Biochemist: The target is bacterial translation initiation factor IF-1: MAQSRNQAIDGVVTEALPNTMFKVELSDGREILATLKGILRRRYVRIFPGDNVKVEMTQYDKDRGRIVFKYRK

The starting binder is an antibody Fv: VH: QVQLVQSGAEVKKPGASVKVSCKASGYTPRYSFMNWMRQAPGQGLEWMGWIFILLAYAKYADKFQGRVTFTLDTSISTAYMELSRLRSDDTAVYYCARDNLSIGTPAYWGQGTLVTVSS VL: DVVMTQSPLSLPVTLGQPASISCRSSQSLLNSLGFTRLHWYLQKPGQSPQLLIYKASNRASGVPDRFSGSGSGTDFTLKISRVEAEDVGVYYCMQDLQTPYTFGQGTKLEIK

Predicted structure:
Amino acid sequence: MAQSRNQAIDGVVTEALPNTMFKVELSDGREILATLKGILRRRYVRIFPGDNVKVEMTQYDKDRGRIVFKYRK
Amino acid sequence: QVQLVQSGAEVKKPGASVKVSCKASGYTPRYSFMNWMRQAPGQGLEWMGWIFILLAYAKYADKFQGRVTFTLDTSISTAYMELSRLRSDDTAVYYCARDNLSIGTPAYWGQGTLVTVSS
Amino acid sequence: DVVMTQSPLSLPVTLGQPASISCRSSQSLLNSLGFTRLHWYLQKPGQSPQLLIYKASNRASGVPDRFSGSGSGTDFTLKISRVEAEDVGVYYCMQDLQTPYTFGQGTKLEIK
């Protein structure tokens, strides 16, 4: 059976980039590129540098994740 | 393994433009940022901005906004920095520097390009 | 803009002795995850800058363990436990927490 695990990890946004992309520093020190999860994009959630986020990483691209949650303050 | 090779030294008159090339050999990750710095003779380092390679999206230091343009030609693995309306105080060595994804800060530097602006 | 201030600007050292270089930022370089966006570079005579220390205390690949970085917030130190002839050059601290990225003025290390 294929093992499918989304690693949810906290991060801080360091840059906002075009096409709903963001540079994110993860709590384990990695620098990755993240997109905004579709539901957050459809709800017009704004992400700015310095925002604390939760990121889901995938097994297909170790340098990419998806922002699934924006923490308050 | 990563090498950044820049174009040769240039001498320019005030009011002219200069375009410095920075050719990458070896593997360049799509998610990399190419930074540009300069260093006036006997002085420290100054960040000019970066270009995000995947989207050719540039961010410039405010000091250079309106005078500098970063571009890419991905078919030849080359980044360019063009600085216009040159002044004598633009005389400097110009560096390209690529980040390392796992570190997230400039780690691979070109050899530098001396640009001299004099009348 | 974040102002980075180094001291001393000139550092003559006897071979085999320790050296210490200070860097102060005008704002905290600590992010909400506890990482410090402060880096150290060495520019040897006639060469391009090379990364020595990233995120305050991590040695870059190939950097000897006689180099160490410490500090957090606004005050940072680079130490060389035993200076060697190959350590001659100008040392820069640099922040990339926010644009524009900024460097300290540099500290020229030279052998007495």

How does it sit on the target?

Structural biologist: All structures and binding changes here are computed predictions, not laboratory measurements. Numbering runs sequentially along each chain, with HC for heavy and LC for light.

HC Phe33, Trp50, Phe52 and Tyr57 surround target Leu17, while HC Tyr31 lies against target Leu33, Asp63 and Arg64. LC Arg37 and Lys55 form salt bridges with target Glu25 and Glu31, and LC Leu33 rests by target Gly11 and Val12.

Biochemist: What's the binding verdict on HC Y31N/L101M with LC L30Q?

Structural biologist: Indifferent: no real change is predicted, so the start remains the baseline. HC Asn31 trades tyrosine's packing and hydrogen bond to target Arg64 for a hydrogen bond to Asp63. HC residue 101 only grazes the target either way, and LC residue 30 never engages steadily.

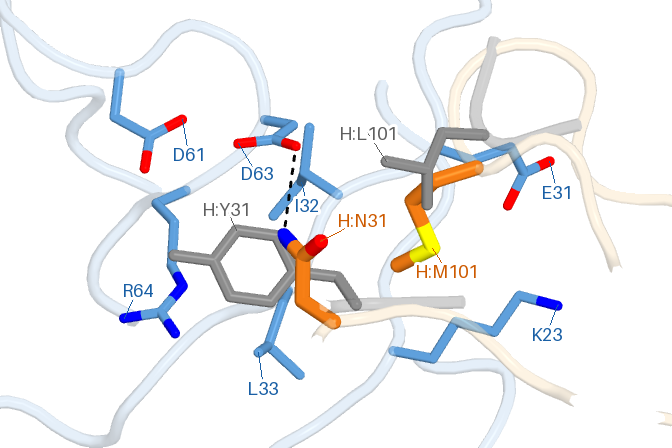
HC Y31N/L101M near target Glu31, Asp63 and Arg64, with old side chains gray, new ones orange and target residues blue. These views use one predicted model apiece and draw its polar contacts as dashes; some don't hold up in repeat predictions, and the text doesn't count them.

Biochemist: How does HC Y31R/F33R/L55F affect recognition of the target?

Structural biologist: Predicted recognition suffers badly, and no reliable pose emerges. In the baseline, HC Tyr31 covers target Leu33 and Arg64, HC Phe33 meets Leu17 and Lys23, and HC Leu55 meets Pro18 and Asn19. Arginines may suit those greasy and positive neighbours poorly, but no mutation is isolated.

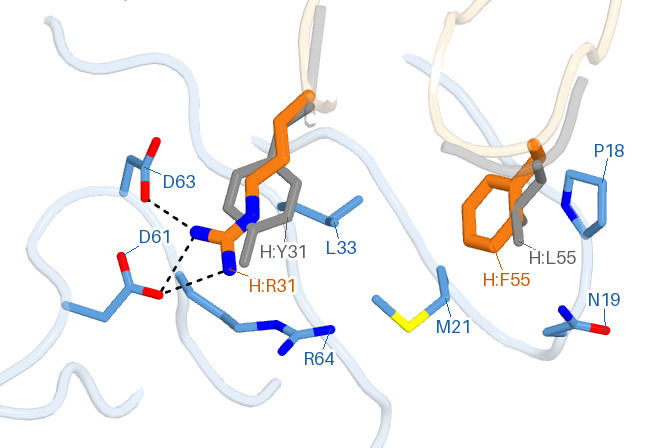
HC Y31R/L55F with target Pro18, Asn19, Leu33 and Arg64.

Biochemist: Any binding penalty from HC W50N?

Structural biologist: Yes, a large predicted penalty. This CDR-H2 tryptophan lies against target Glu15 and Leu17, whereas asparagine holds no lasting contact, probably being too small and polar to replace the ring. LC Lys55 also loses its salt bridge to target Glu31.

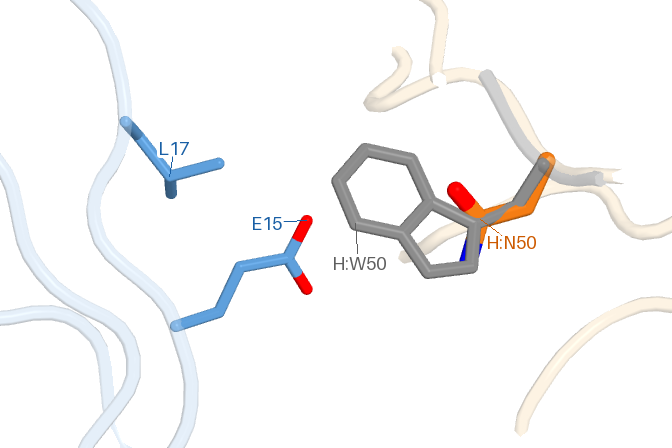
HC W50N with target Glu15 and Leu17.

Biochemist: Would HC L54M be a step backward?

Structural biologist: No, the prediction is more like standing still. Both side chains reach from CDR-H2 to target Met21, so one flexible hydrophobe seems to serve as well as the other. Leucine stays.

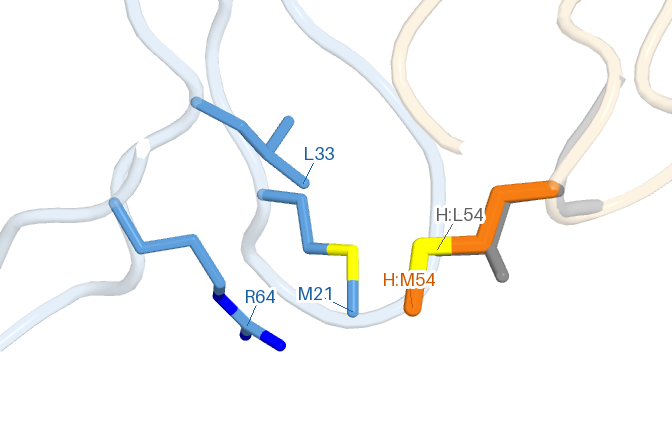
HC L54M with target Met21, Leu33 and Arg64.

Biochemist: Would HC W50R/L55T with LC L33M tighten or loosen the grip?

Structural biologist: Loosen it greatly, by prediction. The original residues all supply packing: HC Trp50 on target Glu15 and Leu17, HC Leu55 on Pro18 and Asn19, and LC Leu33 around Val12 and Glu25. The variant's placement is too uncertain to show which change matters.

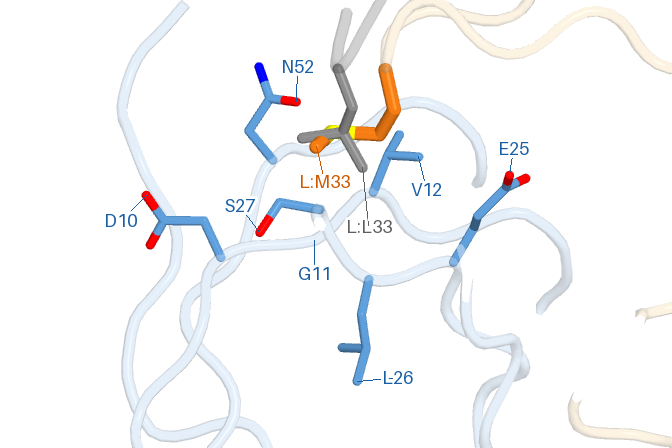
LC L33M with target Gly11, Val12 and Glu25.

Biochemist: What's the verdict on HC F52D/L55T with LC S32N?

Structural biologist: Unfavorable: much weaker predicted binding, without a trustworthy pose. Aspartate puts a charge where HC Phe52 meets target Leu17 and Leu33, which is plausibly costly. However, the packing of HC Leu55 and the hydrogen bond from LC Ser32 to target Asn52 are also at stake.

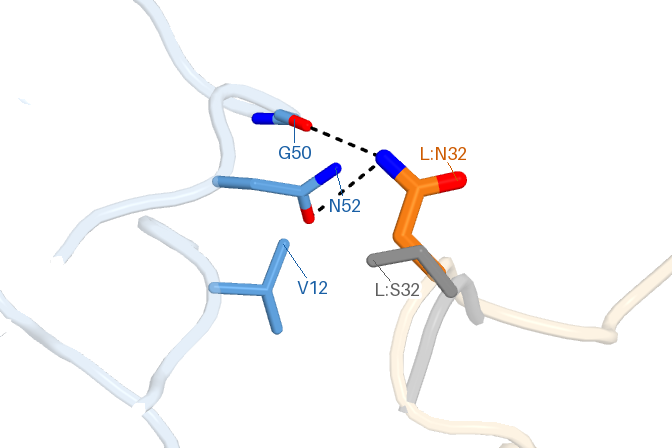
LC S32N with target Val12, Gly50 and Asn52.

Biochemist: Can you help me understand what LC K55T does to recognition?

Structural biologist: Modelled recognition suffers severely. This CDR-L2 lysine pairs with target Glu25 and Glu31 and hydrogen-bonds to the Gly29 backbone. The variant cannot be placed reliably, but short, neutral threonine presumably cannot satisfy that acidic patch.

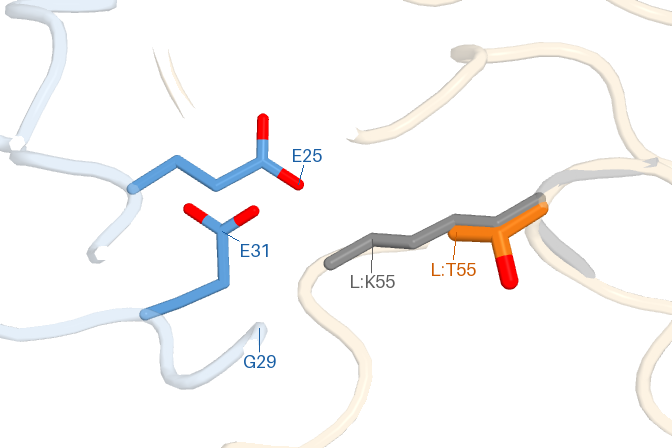
LC K55T laid onto the baseline's pose, with target Glu25, Gly29 and Glu31.

Biochemist: Is there a penalty for HC Y31N alone?

Structural biologist: None; it's a predicted bonus, and becomes the baseline. In CDR-H1, asparagine gives up tyrosine's contact with target Arg64, keeps Leu33, and hydrogen-bonds to the side chain and backbone of Asp63. Its own backbone bonds to target Lys23. A compact amide seems to suit this polar loop. Nearby packing shifts too, with HC Phe33 and Trp50 leaving target Leu17.

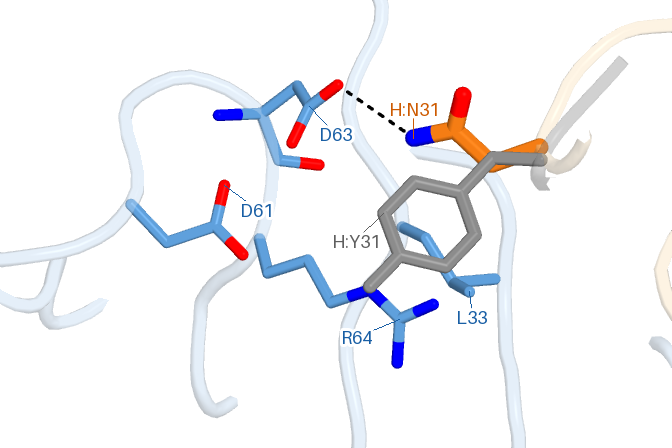
HC Y31N with target Leu33, Asp63 and Arg64.

Biochemist: Would adding HC L101M set the binder back?

Structural biologist: Yes, predicted binding worsens. With leucine, this CDR-H3 position shares a backbone hydrogen bond with target Glu31; with methionine, it only brushes that residue. HC Asn31 also loses target Leu33 and the Asp63 backbone. The cost may come from shifted loops in this setting rather than methionine itself.

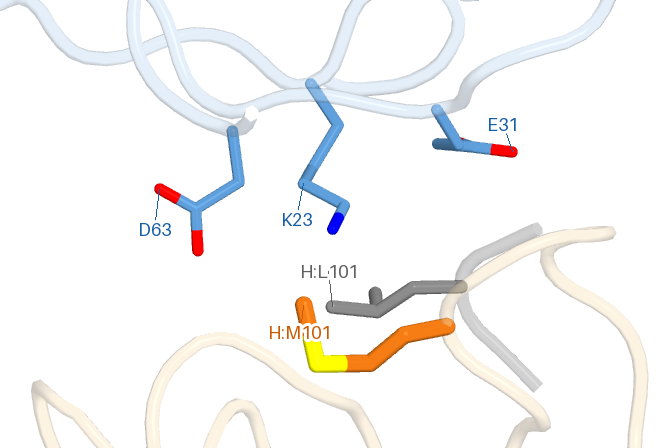
HC L101M with target Lys23, Glu31 and Asp63.

Biochemist: Does HC S102A tighten or loosen the hold?

Structural biologist: Likely neither, going by the prediction. This CDR-H3 serine only skims target Gly29 and Arg30, and alanine skims Gly29, so the hydroxyl appears to contribute little. Serine stays.

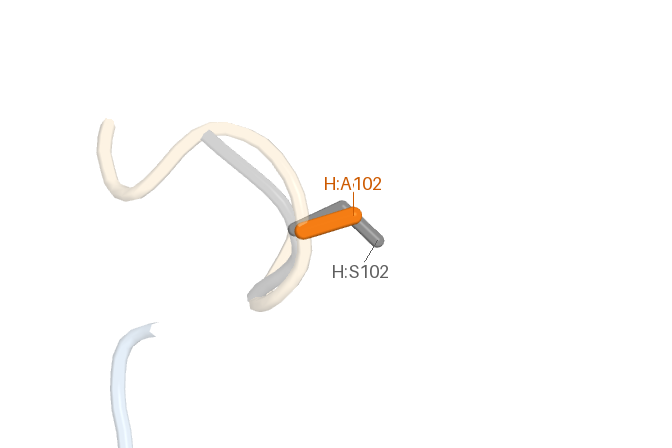
Close-up of HC S102A.

Biochemist: And the binding verdict on HC F52L?

Structural biologist: Favorable: stronger predicted binding, so it joins the baseline. Leucine keeps this CDR-H2 position against target Leu17 and Leu33 while releasing Lys23, as does the HC Asn31 backbone. HC Phe33 and Leu54 now reach target Leu33, and HC Leu54 regains Met21. The smaller hydrophobe may let its neighbours settle closer.

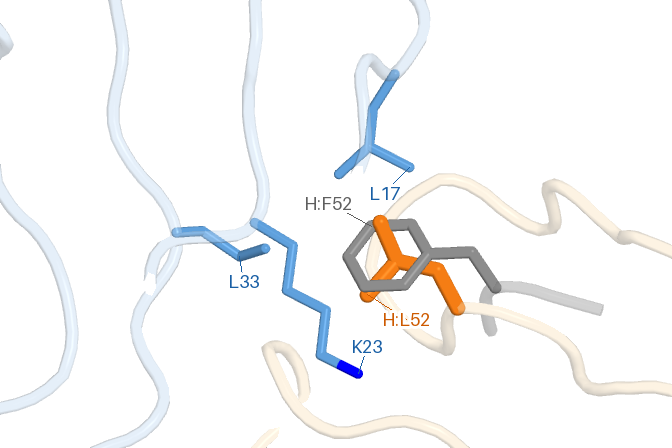
HC F52L with target Leu17, Lys23 and Leu33.

Biochemist: What happens to recognition with HC N31W/Y57V plus LC L33R?

Structural biologist: It is expected to suffer greatly, and no dependable pose is found. HC Asn31 had bonded to the target's Asp63 backbone, HC Tyr57 covered Leu17 and Pro18, and LC Leu33 lay by Val12. Added bulk, lost packing or new charge could each contribute.

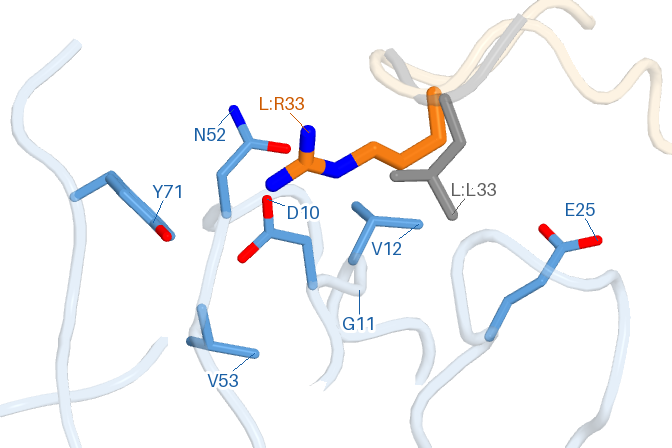
LC L33R with target Gly11, Val12 and Glu25.

Biochemist: Any binding cost to HC P29S/L101M/T105V?

Structural biologist: None; a gain is predicted, and all three enter the baseline. HC Ser29 hydrogen-bonds to target Asp63, where proline had no stable contact, and HC Asn31 switches from that residue's backbone to its side chain. HC Met101 keeps the backbone bond to target Glu31 this time, while HC Val105 loses threonine's faint touch there. The serine bond is an attractive explanation, but credit belongs to the set.

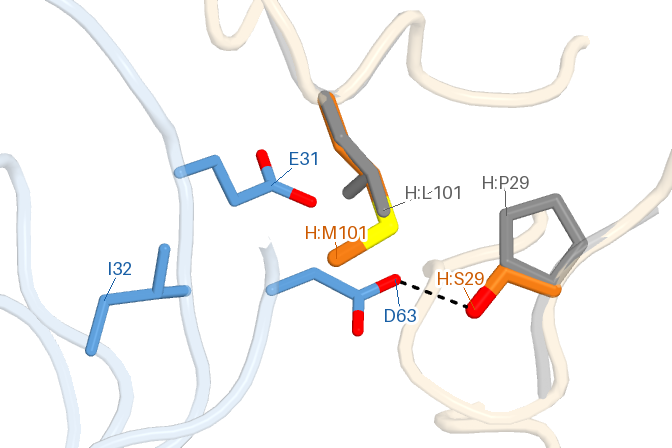
HC P29S/L101M with target Glu31, Ile32 and Asp63.

Biochemist: Would HC M101N be a step backward?

Structural biologist: No, predicted binding stands about still, and methionine stays. Asparagine keeps the backbone pairing with target Glu31 and adds a side-chain bond to that backbone. HC Asn31 loses hydrogen bonds to target Asp63 and Arg64, perhaps cancelling the gain.

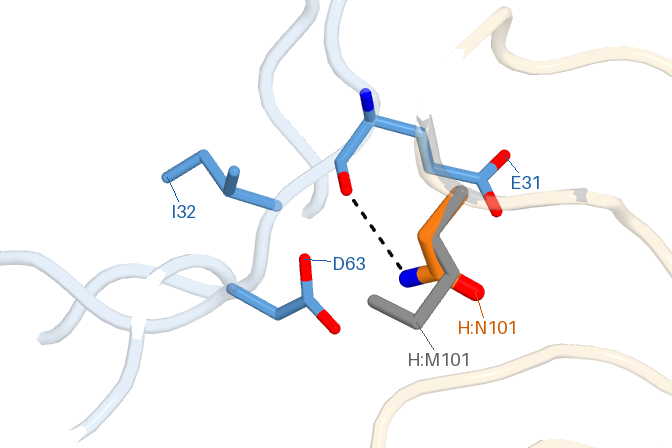
HC M101N with target Glu31, Ile32 and Asp63.

Biochemist: Would HC W50L make the grip tighter or looser?

Structural biologist: Looser, in the prediction. Tryptophan rests on target Glu15 and Leu17 in this baseline, and leucine holds neither. Together with the asparagine variant, this suggests that the ring's reach matters and hydrophobicity alone is insufficient.

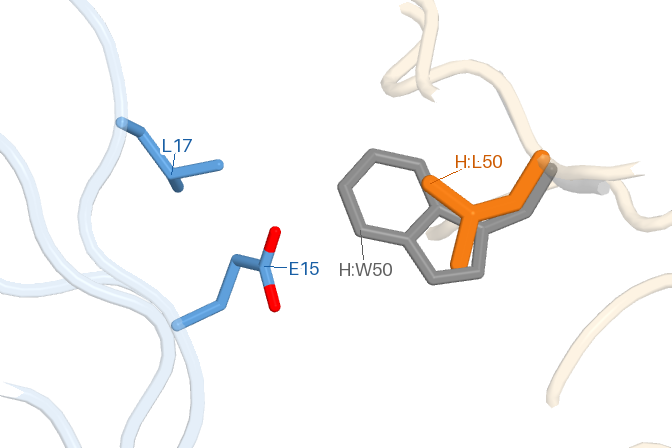
HC W50L with target Glu15 and Leu17.

Biochemist: What's the verdict on HC G104M?

Structural biologist: Indifferent: computed binding hardly changes, so glycine stays. Methionine extends from CDR-H3 onto target Thr14, Lys23, Glu25 and Glu31, where glycine scarcely reaches the surface. The contacts don't explain why this brings no benefit.

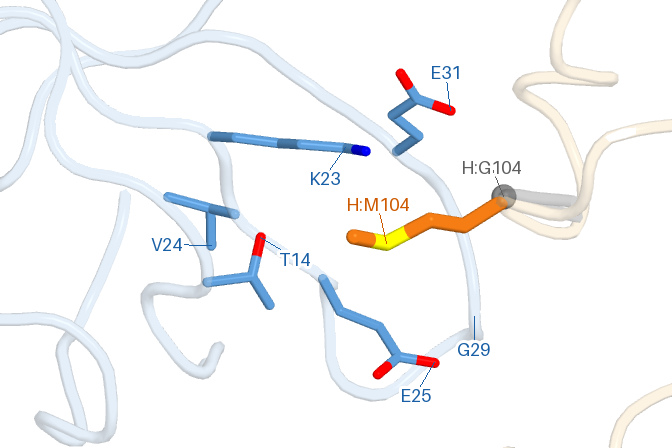
HC G104M with target Thr14, Lys23, Glu25 and Glu31.

Biochemist: How does LC R37K affect recognition?

Structural biologist: Predicted recognition looks essentially the same. Either residue at this CDR-L1 position lies against target Glu25 and forms a salt bridge, suggesting that the shared charge is what counts. Arginine stays.

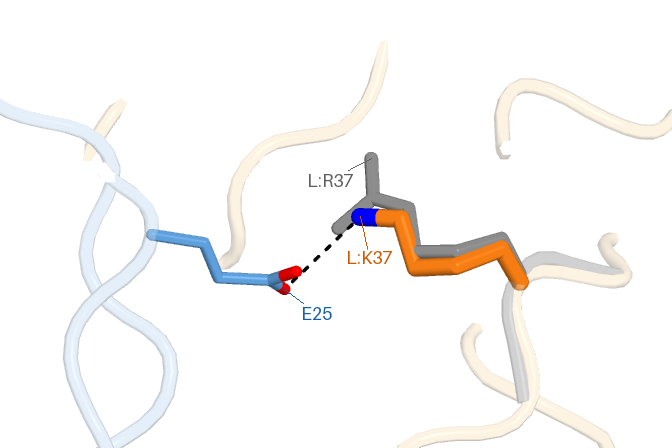
LC R37K with target Glu25.

Biochemist: Which design comes out best overall?

Structural biologist: The one carrying HC P29S/Y31N/F52L/L101M/T105V, with LC unchanged. Its interface is confidently modelled, and its predicted binding is far better than the start's.

Its sequence is: VH: QVQLVQSGAEVKKPGASVKVSCKASGYTSRNSFMNWMRQAPGQGLEWMGWILILLAYAKYADKFQGRVTFTLDTSISTAYMELSRLRSDDTAVYYCARDNMSIGVPAYWGQGTLVTVSS VL: DVVMTQSPLSLPVTLGQPASISCRSSQSLLNSLGFTRLHWYLQKPGQSPQLLIYKASNRASGVPDRFSGSGSGTDFTLKISRVEAEDVGVYYCMQDLQTPYTFGQGTKLEIK

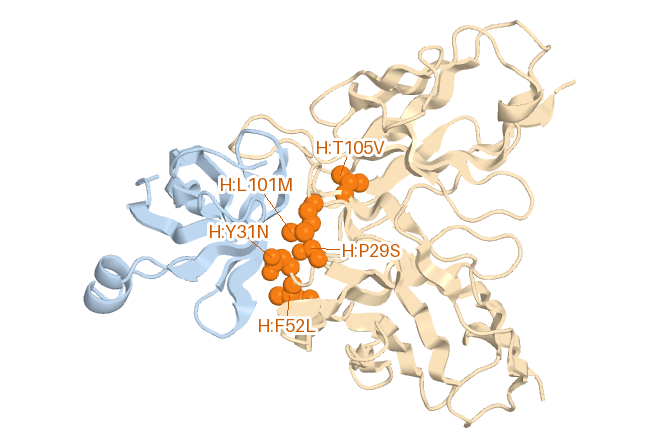
The final complex, with the target pale blue, the binder pale orange and the mutated side chains as orange spheres.

Biochemist: So what does this target want from a binder?

Structural biologist: The predictions favor well-fitted hydrophobic cover over target Leu17, Pro18, Met21 and Leu33. That means tryptophan at HC 50, leucine over phenylalanine at HC 52, and leucine or methionine at HC 54. HC Phe33, Leu55 and Tyr57 complete the patch, though they change only alongside other mutations.

Around target Glu25, they favor positive charge: lysine at LC 55, and arginine or lysine at LC 37. At target Asp63, they favor small hydrogen-bond donors, namely HC Asn31 and possibly Ser29. HC 101 accepts different side chains, apparently provided its backbone stays paired with target Glu31.

They argue against shrinking HC Trp50 or neutralizing LC Lys55 and, less certainly, against putting charges at packing positions such as HC 33, HC 52 and LC 33. Extra contact alone, as at HC 104, need not improve predicted binding.